# Nanobody variants against a Microbacterium DUF1653 domain-containing protein

Target sequence (DUF1653 domain-containing protein): MSDPRFELRKATDSEWLVLDHKYTADDSRQTVACVYQVDAVEVDVVWMRDLPLANCYMSADDVLADVRRFYATPDRTTSPIAIPHRPPFATA

Starting nanobody (VHH) sequence: QVQLVESGGGLVQAGGSLRLSCAASGFTSILAVMAWFRRAPGKEREFVAYINPALGLIEYTDSVKGRFTISRDHAKNTVSLQMNSLRPEDTAVYYCAKLRSVASLSANYWGQGTRVTVSA

This is the structural model for those sequences.
Amino acid sequence: MSDPRFELRKATDSEWLVLDHKYTADDSRQTVACVYQVDAVEVDVVWMRDLPLANCYMSADDVLADVRRFYATPDRTTSPIAIPHRPPFATA
Amino acid sequence: QVQLVESGGGLVQAGGSLRLSCAASGFTSILAVMAWFRRAPGKEREFVAYINPALGLIEYTDSVKGRFTISRDHAKNTVSLQMNSLRPEDTAVYYCAKLRSVASLSANYWGQGTRVTVSA
């Protein structure tokens, strides 16, 4: 049984959402990232979460793979874990 | 190539209003999160507001809630900041930005800024 937690959902011909199905569609936390095509070999990312991940990738599939890899990483010290500095003007 | 160009800054009396505009080019995306920041003299740049209407995300810093309104015109690829009930402490250079991260309020593209001066 394999119910993938993360989904890459196409929004337009050149734009995608990375969704976390831990949350329902009416929960704004479901959206992990917004991804859009910059040119033939580059996508840009807007992160909805404070993740220590890149802001450009070769493809939207690479963004999904990196998100899956990050959340699959065990709580060990072999990977750097960013200590989030919460913005002083907290989210709603 | 992404470009952000602000306009609409100026001198205004306390209690007055101004409308800032930011023309974006080099991308058109309903998913982009656009923001306004400001830097007062001698201070660090601070977050003012962000908008992504496709995701239902609109946030303001506490000091401007109820006075400032951010809006986006998708057809013109512009973001606006309507500033009402202006106070001298709103005096700053206002910057349009495209966010890279909403959670950390970090941006990967910035405009040149437009100056707003609010006189007592």

The site on the target comprised the strand residues Glu15 to Leu17, Cys34 to Tyr36 and Asp44 to Trp47, together with the loop residues Thr31, Met48 to Leu51 and Asn55. Numbering was sequential along each chain and followed no antibody scheme.

All structures and effects on binding were computed rather than measured. Each variant was built on, and compared with, the best design at that point, called the parent sequence. The starting nanobody could not be placed on the target with confidence.

## 1. p.Ala103Arg

The CDR3 replacement p.Ala103Arg was predicted to be unfavorable for binding and was not kept. It exchanged a methyl group for a long, positively charged side chain. Neither version of the binder had a reliable pose, so no contact could explain the decline.

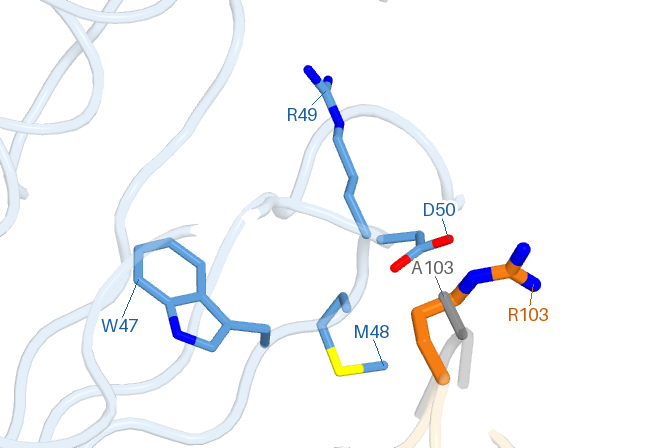
Close-up of p.Ala103Arg, with the old side chain in gray, the new one in orange, and target Trp47, Met48, Arg49 and Asp50 in blue. Each close-up shows one of several predicted models, with close polar atoms joined by dashes; some don't hold up in repeat predictions, and the text doesn't count them.

## 2. p.Leu57Met, p.Arg100His and p.Ser101Asn

The binder bearing p.Leu57Met, p.Arg100His and p.Ser101Asn was predicted to engage the target far more tightly than the parent sequence did. All three replacements were carried forward.

A defined pose emerged. In CDR3, His100 formed a backbone-to-backbone hydrogen bond with target Trp47, and both packed against and hydrogen-bonded to target Asn55. Its neighbor Asn101 hydrogen-bonded to the backbone of target Arg49, while Met57 in CDR2 only grazed target Ser28. This variant alone could not apportion the gain among the three.

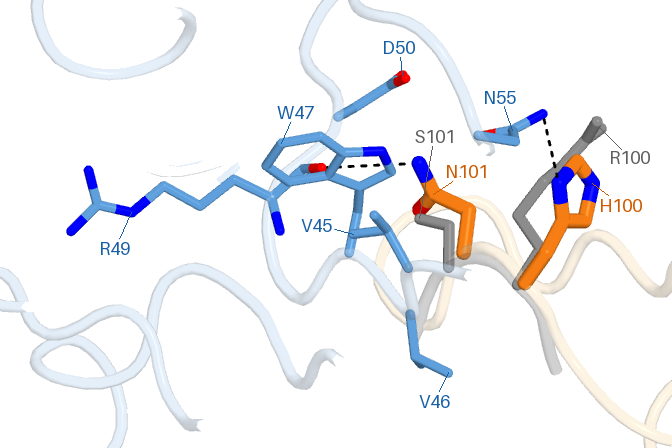
p.Arg100His and p.Ser101Asn with target Val45, Val46, Trp47, Arg49, Asp50 and Asn55.

## 3. p.Leu55Gln, p.Ala103Gly and p.Leu105Thr

In our computational screen, p.Leu55Gln, p.Ala103Gly and p.Leu105Thr together were predicted to weaken binding greatly, and the variant was dropped.

In the parent sequence, Leu55 in CDR2 rested against target Thr31, Ala103 lay against target Arg49 and Asp50, and Leu105 in CDR3 had no consistent partner. The variant had no dependable pose. Each replacement removed nonpolar surface, which may have mattered, but none was tested alone.

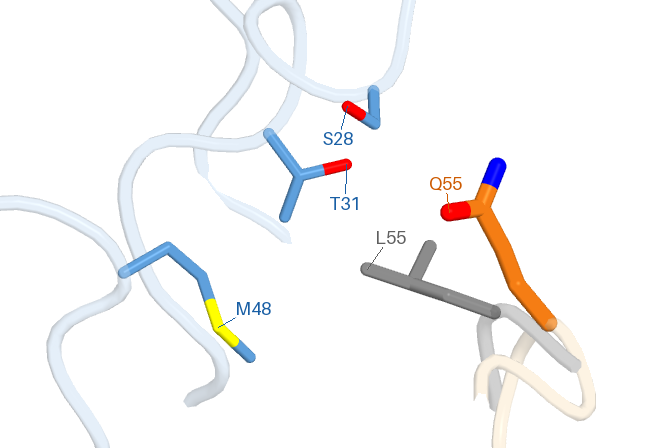
p.Leu55Gln laid onto the earlier design's pose, with target Ser28, Thr31 and Met48.

## 4. p.His100Arg

The reversion p.His100Arg was computed to be roughly neutral for binding, and histidine stayed in the parent sequence.

Arginine lost the hydrogen bond to target Asn55 but still packed against that residue and kept the main-chain bond with target Trp47. The Asn55 hydrogen bond therefore seemed dispensable, and the gain in variant 2 probably came from binder Met57, Asn101 or both.

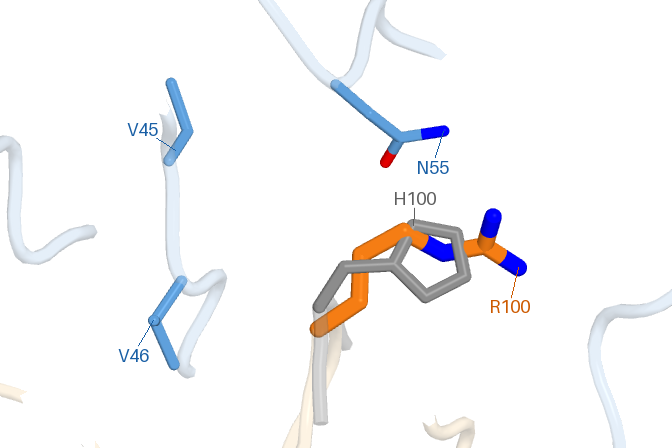
p.His100Arg with target Val45, Val46 and Asn55.

## 5. p.Ile30Ser

With p.Ile30Ser in CDR1, the binder was expected to engage the target more tightly than the parent sequence did, and the replacement was adopted.

Isoleucine and serine made the same backbone hydrogen bond to target Glu15. The difference appeared nearby, where binder Ala32 gained packing against target Tyr36. A smaller, polar side chain may have let the loop settle closer to that ring.

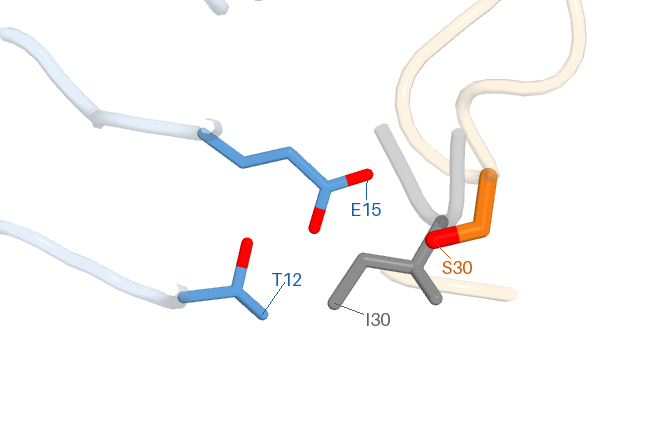
p.Ile30Ser with target Thr12 and Glu15.

## 6. p.Asn101Glu

The screen predicted that p.Asn101Glu would weaken binding sharply, so asparagine was retained.

Binder Asn101 had hydrogen-bonded to the backbone of target Arg49, whereas the glutamate variant could not be placed reliably. Glutamate is longer and, when charged, cannot donate a side-chain hydrogen bond as an amide can. Repulsion from target Asp50 may also have contributed.

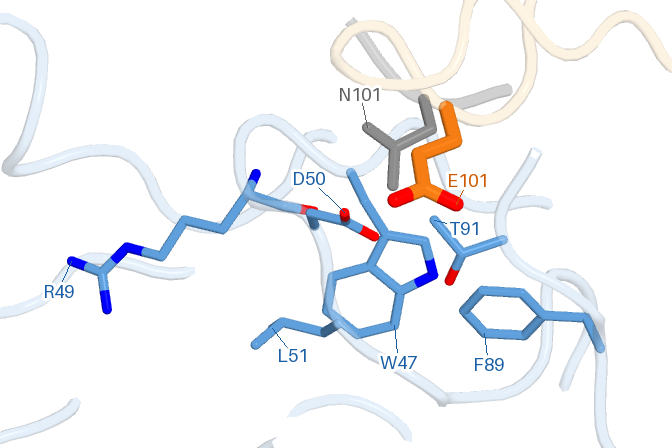
p.Asn101Glu with target Trp47, Arg49, Asp50, Leu51, Phe89 and Thr91.

## 7. p.Ser29Asp

The CDR1 replacement p.Ser29Asp was modelled as strongly unfavorable for binding and was set aside.

Binder Ser29 had hydrogen-bonded to target Glu15 and leaned on target Tyr36. Aspartate kept that packing but moved its hydrogen bond to Tyr36, plausibly because Glu15 repelled it. Binder Leu31 also lost its contact with target Cys34, as did binder Ala32 with target Tyr36.

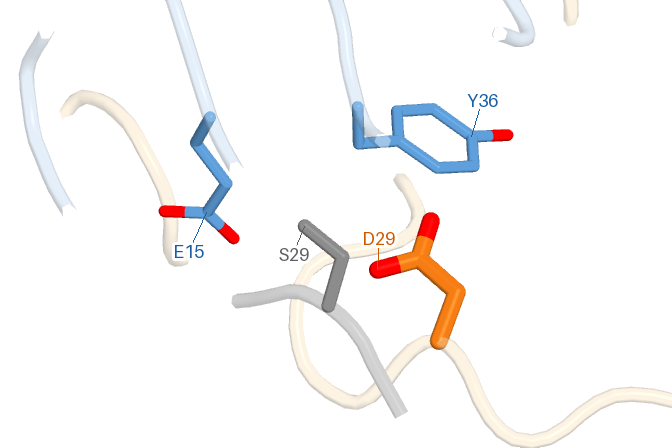
p.Ser29Asp with target Glu15 and Tyr36.

## 8. p.Ser29Glu

The binder bearing p.Ser29Glu was predicted to hold the target far less tightly than the parent sequence did, and it was discarded.

Glutamate still lay against target Tyr36 but made no hydrogen bond to target Glu15. Binder Leu31 and Ala32 lost the same contacts as in variant 7, and the salt bridge from binder Lys98 to target Asp44 disappeared too. The disturbance thus appeared to spread from CDR1 to CDR3.

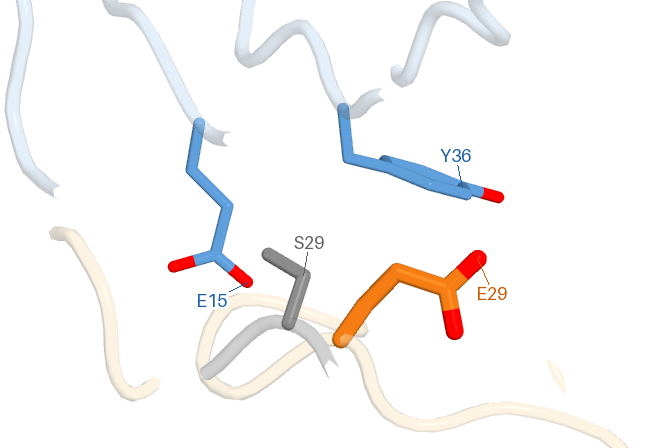
p.Ser29Glu with target Glu15 and Tyr36.

## 9. p.Ser29Phe

In our screen, p.Ser29Phe was predicted to weaken binding greatly, and serine remained.

Phenylalanine found no stable contact with the target, although binder Leu31 gained packing against target Tyr36. Because this replacement was uncharged, repulsion could not be the whole explanation at position 29. All three replacements lost the hydrogen bond to target Glu15, suggesting a need for a small hydrogen-bond donor.

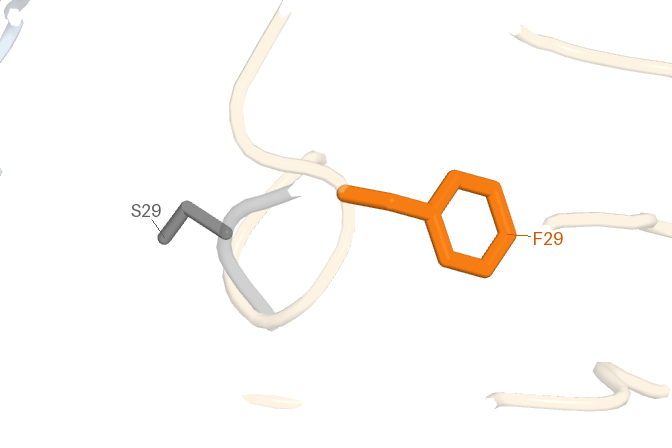
p.Ser29Phe, with the old binder laid onto the new pose and no target residue near enough to draw.

## 10. p.Leu99Ile

The CDR3 replacement p.Leu99Ile was computed to be unfavorable for binding and was not carried forward.

Both isomers only brushed target Val46, so their own contacts did not explain the result. Elsewhere, binder Leu31 gained a backbone hydrogen bond to target Glu15, while binder Ala32 came away from target Tyr36. Branching closer to the backbone may have altered how the loops sat together.

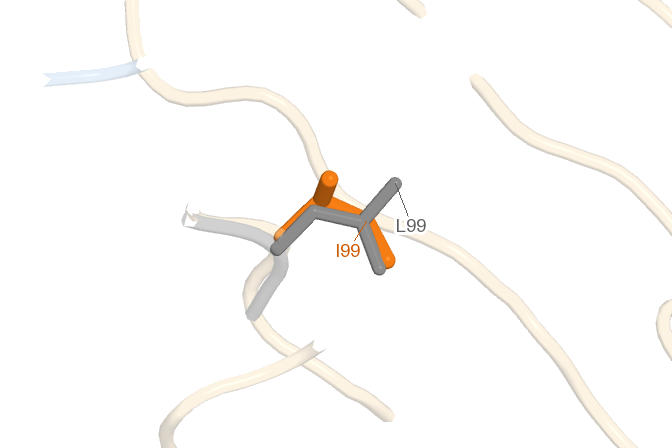
p.Leu99Ile, with no target residue near enough to draw.

## 11. p.Ser104Gly

Carrying p.Ser104Gly in CDR3, the binder was expected to engage the target much less tightly than the parent sequence did, so serine was kept.

Either residue made only marginal contact with target Asp50. However, binder Asn101 traded its hydrogen bond to the backbone of target Arg49 for one to Asp50. The flexibility of glycine may have loosened the loop and let Asn101 turn toward a less useful partner.

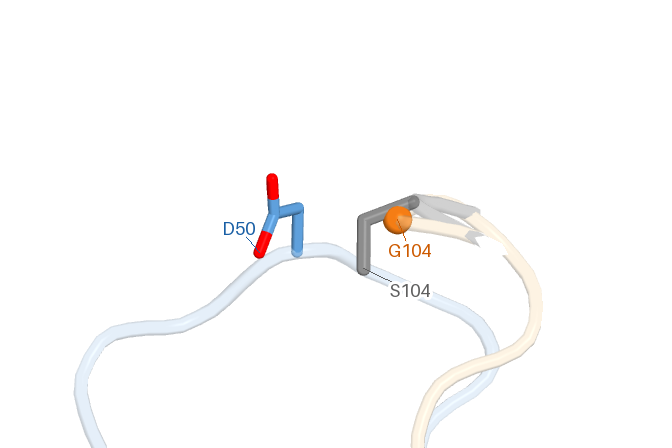
p.Ser104Gly with target Asp50.

## 12. p.Asn101Gln

The screen predicted that p.Asn101Gln would weaken binding severely, and the parent sequence was unchanged.

Glutamine kept the hydrogen bond to the backbone of target Arg49, added one to that of Leu51, and packed against target Trp47, Arg49 and Asp50. These richer local contacts did not account for the decline. Binder Ala32 lost its packing against target Tyr36, so fitting the longer amide may have come at the expense of CDR1.

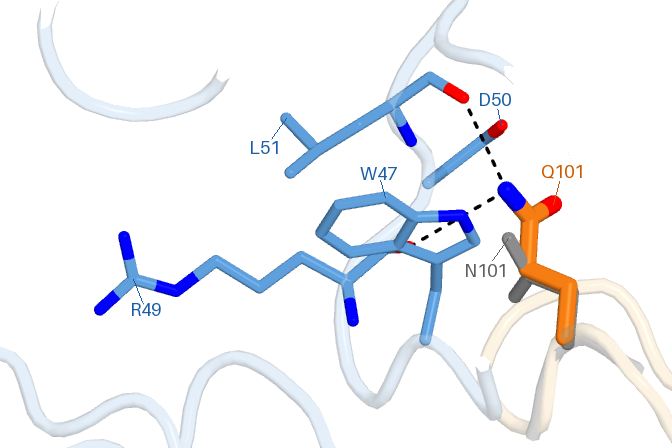
p.Asn101Gln with target Trp47, Arg49, Asp50 and Leu51.

## 13. p.Asn52Leu

The CDR2 replacement p.Asn52Leu was predicted to be favorable for binding and entered the parent sequence.

Asparagine had scarcely reached target Cys34, whereas leucine packed against target Met48. An aliphatic side chain suits the largely nonpolar surface of methionine, and the gain probably came from covering that surface without having to strip water from an amide.

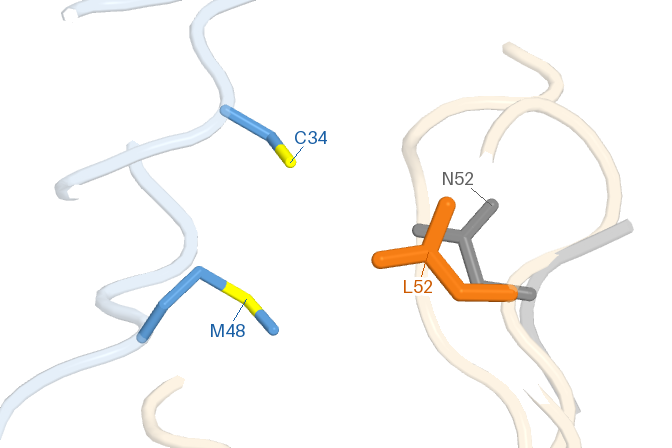
p.Asn52Leu with target Cys34 and Met48.

## 14. p.Leu55Met, p.Met57Glu and p.Lys98Val

The binder bearing p.Leu55Met, p.Met57Glu and p.Lys98Val was modelled as engaging the target far less tightly than the parent sequence did, and none of the three was kept.

By this stage, binder Leu55 only skimmed target Leu17, Thr31 and Cys34, and binder Met57 lay against target Met48. Binder Lys98 hydrogen-bonded to target Tyr36 and formed the salt bridge with target Asp44. The variant had no trustworthy pose. Removing that bridge and placing a charge beside Met48 were both plausible causes, but they could not be separated.

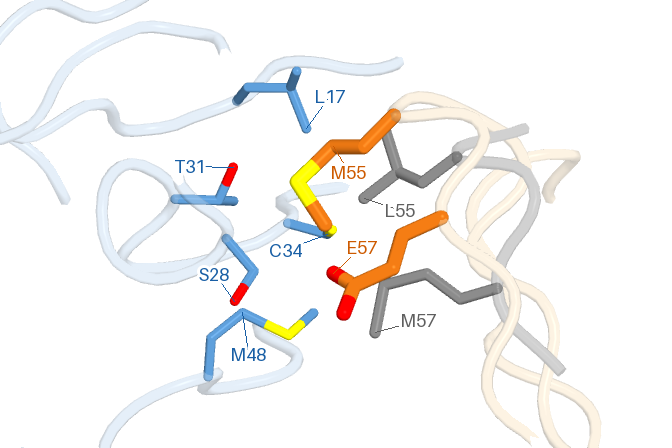
p.Leu55Met and p.Met57Glu with target Leu17, Ser28, Thr31, Cys34 and Met48.

## 15. p.Ser104Tyr

In our computational screen, p.Ser104Tyr was predicted to weaken binding greatly and was dropped.

Where serine had only grazed target Asp50, tyrosine hydrogen-bonded to it and packed against both it and target Pro84. The pose shifted, however, suggesting that the ring did not fit the existing arrangement. Taken with variant 11, this pointed to a position suited to a small residue less flexible than glycine.

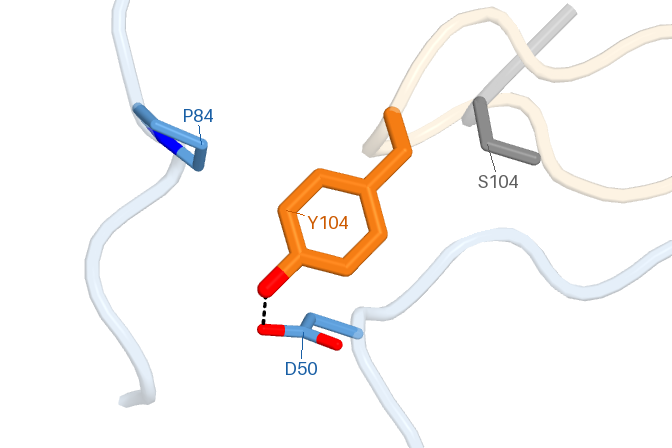
p.Ser104Tyr with target Asp50 and Pro84.

## 16. p.Leu31Arg, p.Leu52Phe and p.Ala103Arg

The combination of p.Leu31Arg, p.Leu52Phe and p.Ala103Arg was computed to be highly unfavorable for binding and was not adopted.

Binder Leu31 had packed against target Glu15, Leu17 and Cys34. Arginine kept only Glu15 of these, adding a salt bridge to it and a backbone hydrogen bond to target Tyr36. Binder Phe52 reached target Cys34 and Val46 as well as Met48, while binder Arg103 retained target Arg49 but lost Asp50.

Elsewhere, binder Leu55 gained packing against target Cys34 and Met48, but target Tyr36 lost both its contact with binder Ala32 and its hydrogen bond from binder Lys98. The losses apparently outweighed the new contacts. No single replacement could be blamed, although p.Ala103Arg alone had been unfavorable in the starting design.

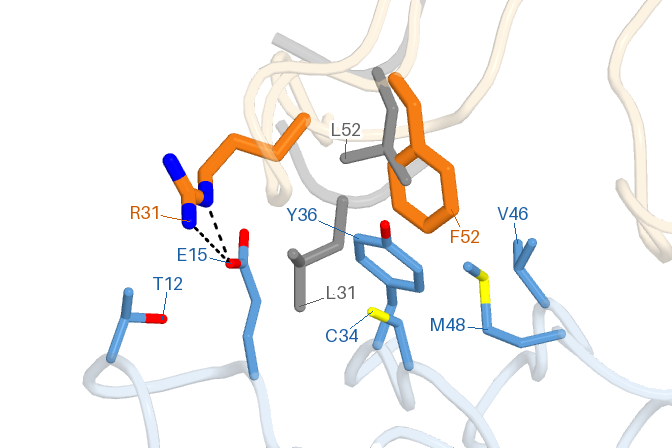
p.Leu31Arg and p.Leu52Phe, with the old binder laid onto the new pose, beside target Thr12, Glu15, Cys34, Tyr36, Val46 and Met48.

## 17. p.Ser30Tyr, p.Ala32Tyr and p.Ser104Gly

With p.Ser30Tyr, p.Ala32Tyr and p.Ser104Gly, the binder was predicted to engage the target far less tightly than the parent sequence did, and the variant was discarded.

In the parent sequence, Ala32 sat against target Tyr36, while Ser30 and Ser104 lightly touched target Glu15 and Asp50, respectively. The variant could not be positioned with confidence. The new rings may have crowded CDR1, but p.Ser104Gly had already been very costly alone, so their share was uncertain.

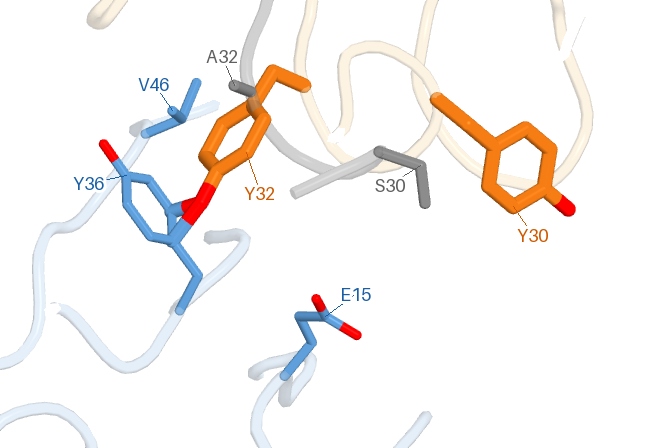
p.Ala32Tyr and p.Ser30Tyr with target Glu15, Tyr36 and Val46.

## The best design

The best design was variant 13, which carried p.Ile30Ser, p.Asn52Leu, p.Leu57Met, p.Arg100His and p.Ser101Asn. Its interface was modelled with confidence, and it was predicted to bind far better than the starting nanobody.

Final sequence: QVQLVESGGGLVQAGGSLRLSCAASGFTSSLAVMAWFRRAPGKEREFVAYILPALGMIEYTDSVKGRFTISRDHAKNTVSLQMNSLRPEDTAVYYCAKLHNVASLSANYWGQGTRVTVSA

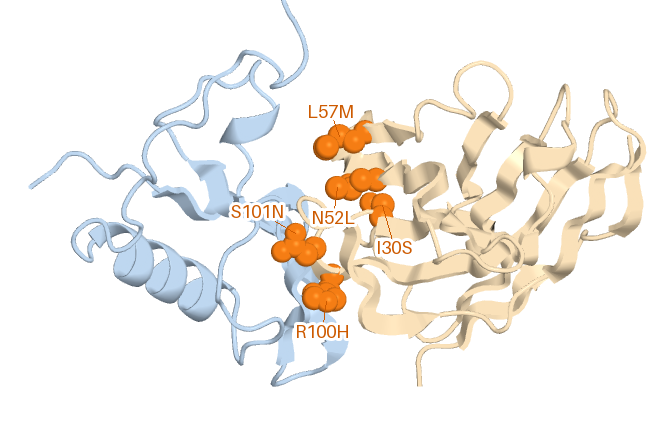
The whole final complex, with the target in pale blue, the binder in pale orange, and side chains that differ from the start as orange spheres.

## What the target wanted from a binder

In CDR3, the predictions favored backbone pairing of binder His100 and Val102 with target Trp47, and either histidine or arginine served at position 100. They preferred asparagine at 101, bonded to the backbone of target Arg49, alanine at 103 against target Arg49 and Asp50, and serine at 104. Binder Lys98 engaged target Asp44 and Tyr36, although it was never varied alone.

In CDR1, they favored small side chains: Ser29 to hydrogen-bond with target Glu15, serine at 30, and probably Ala32 against target Tyr36. Nonpolar residues completed the modelled interface, with binder Leu31 on target Leu17 and Cys34, binder Val33 on target Val46, and Leu52 and Met57 of CDR2 joining binder Val102 around target Met48.

The predictions argued against acidic or bulky residues at binder position 29, isoleucine at 99, longer side chains at 101, arginine at 103, and glycine or tyrosine at 104. They favored preserving the fit of CDR1 and CDR3 together over adding local contacts that shifted the pose or loosened the hold on target Tyr36.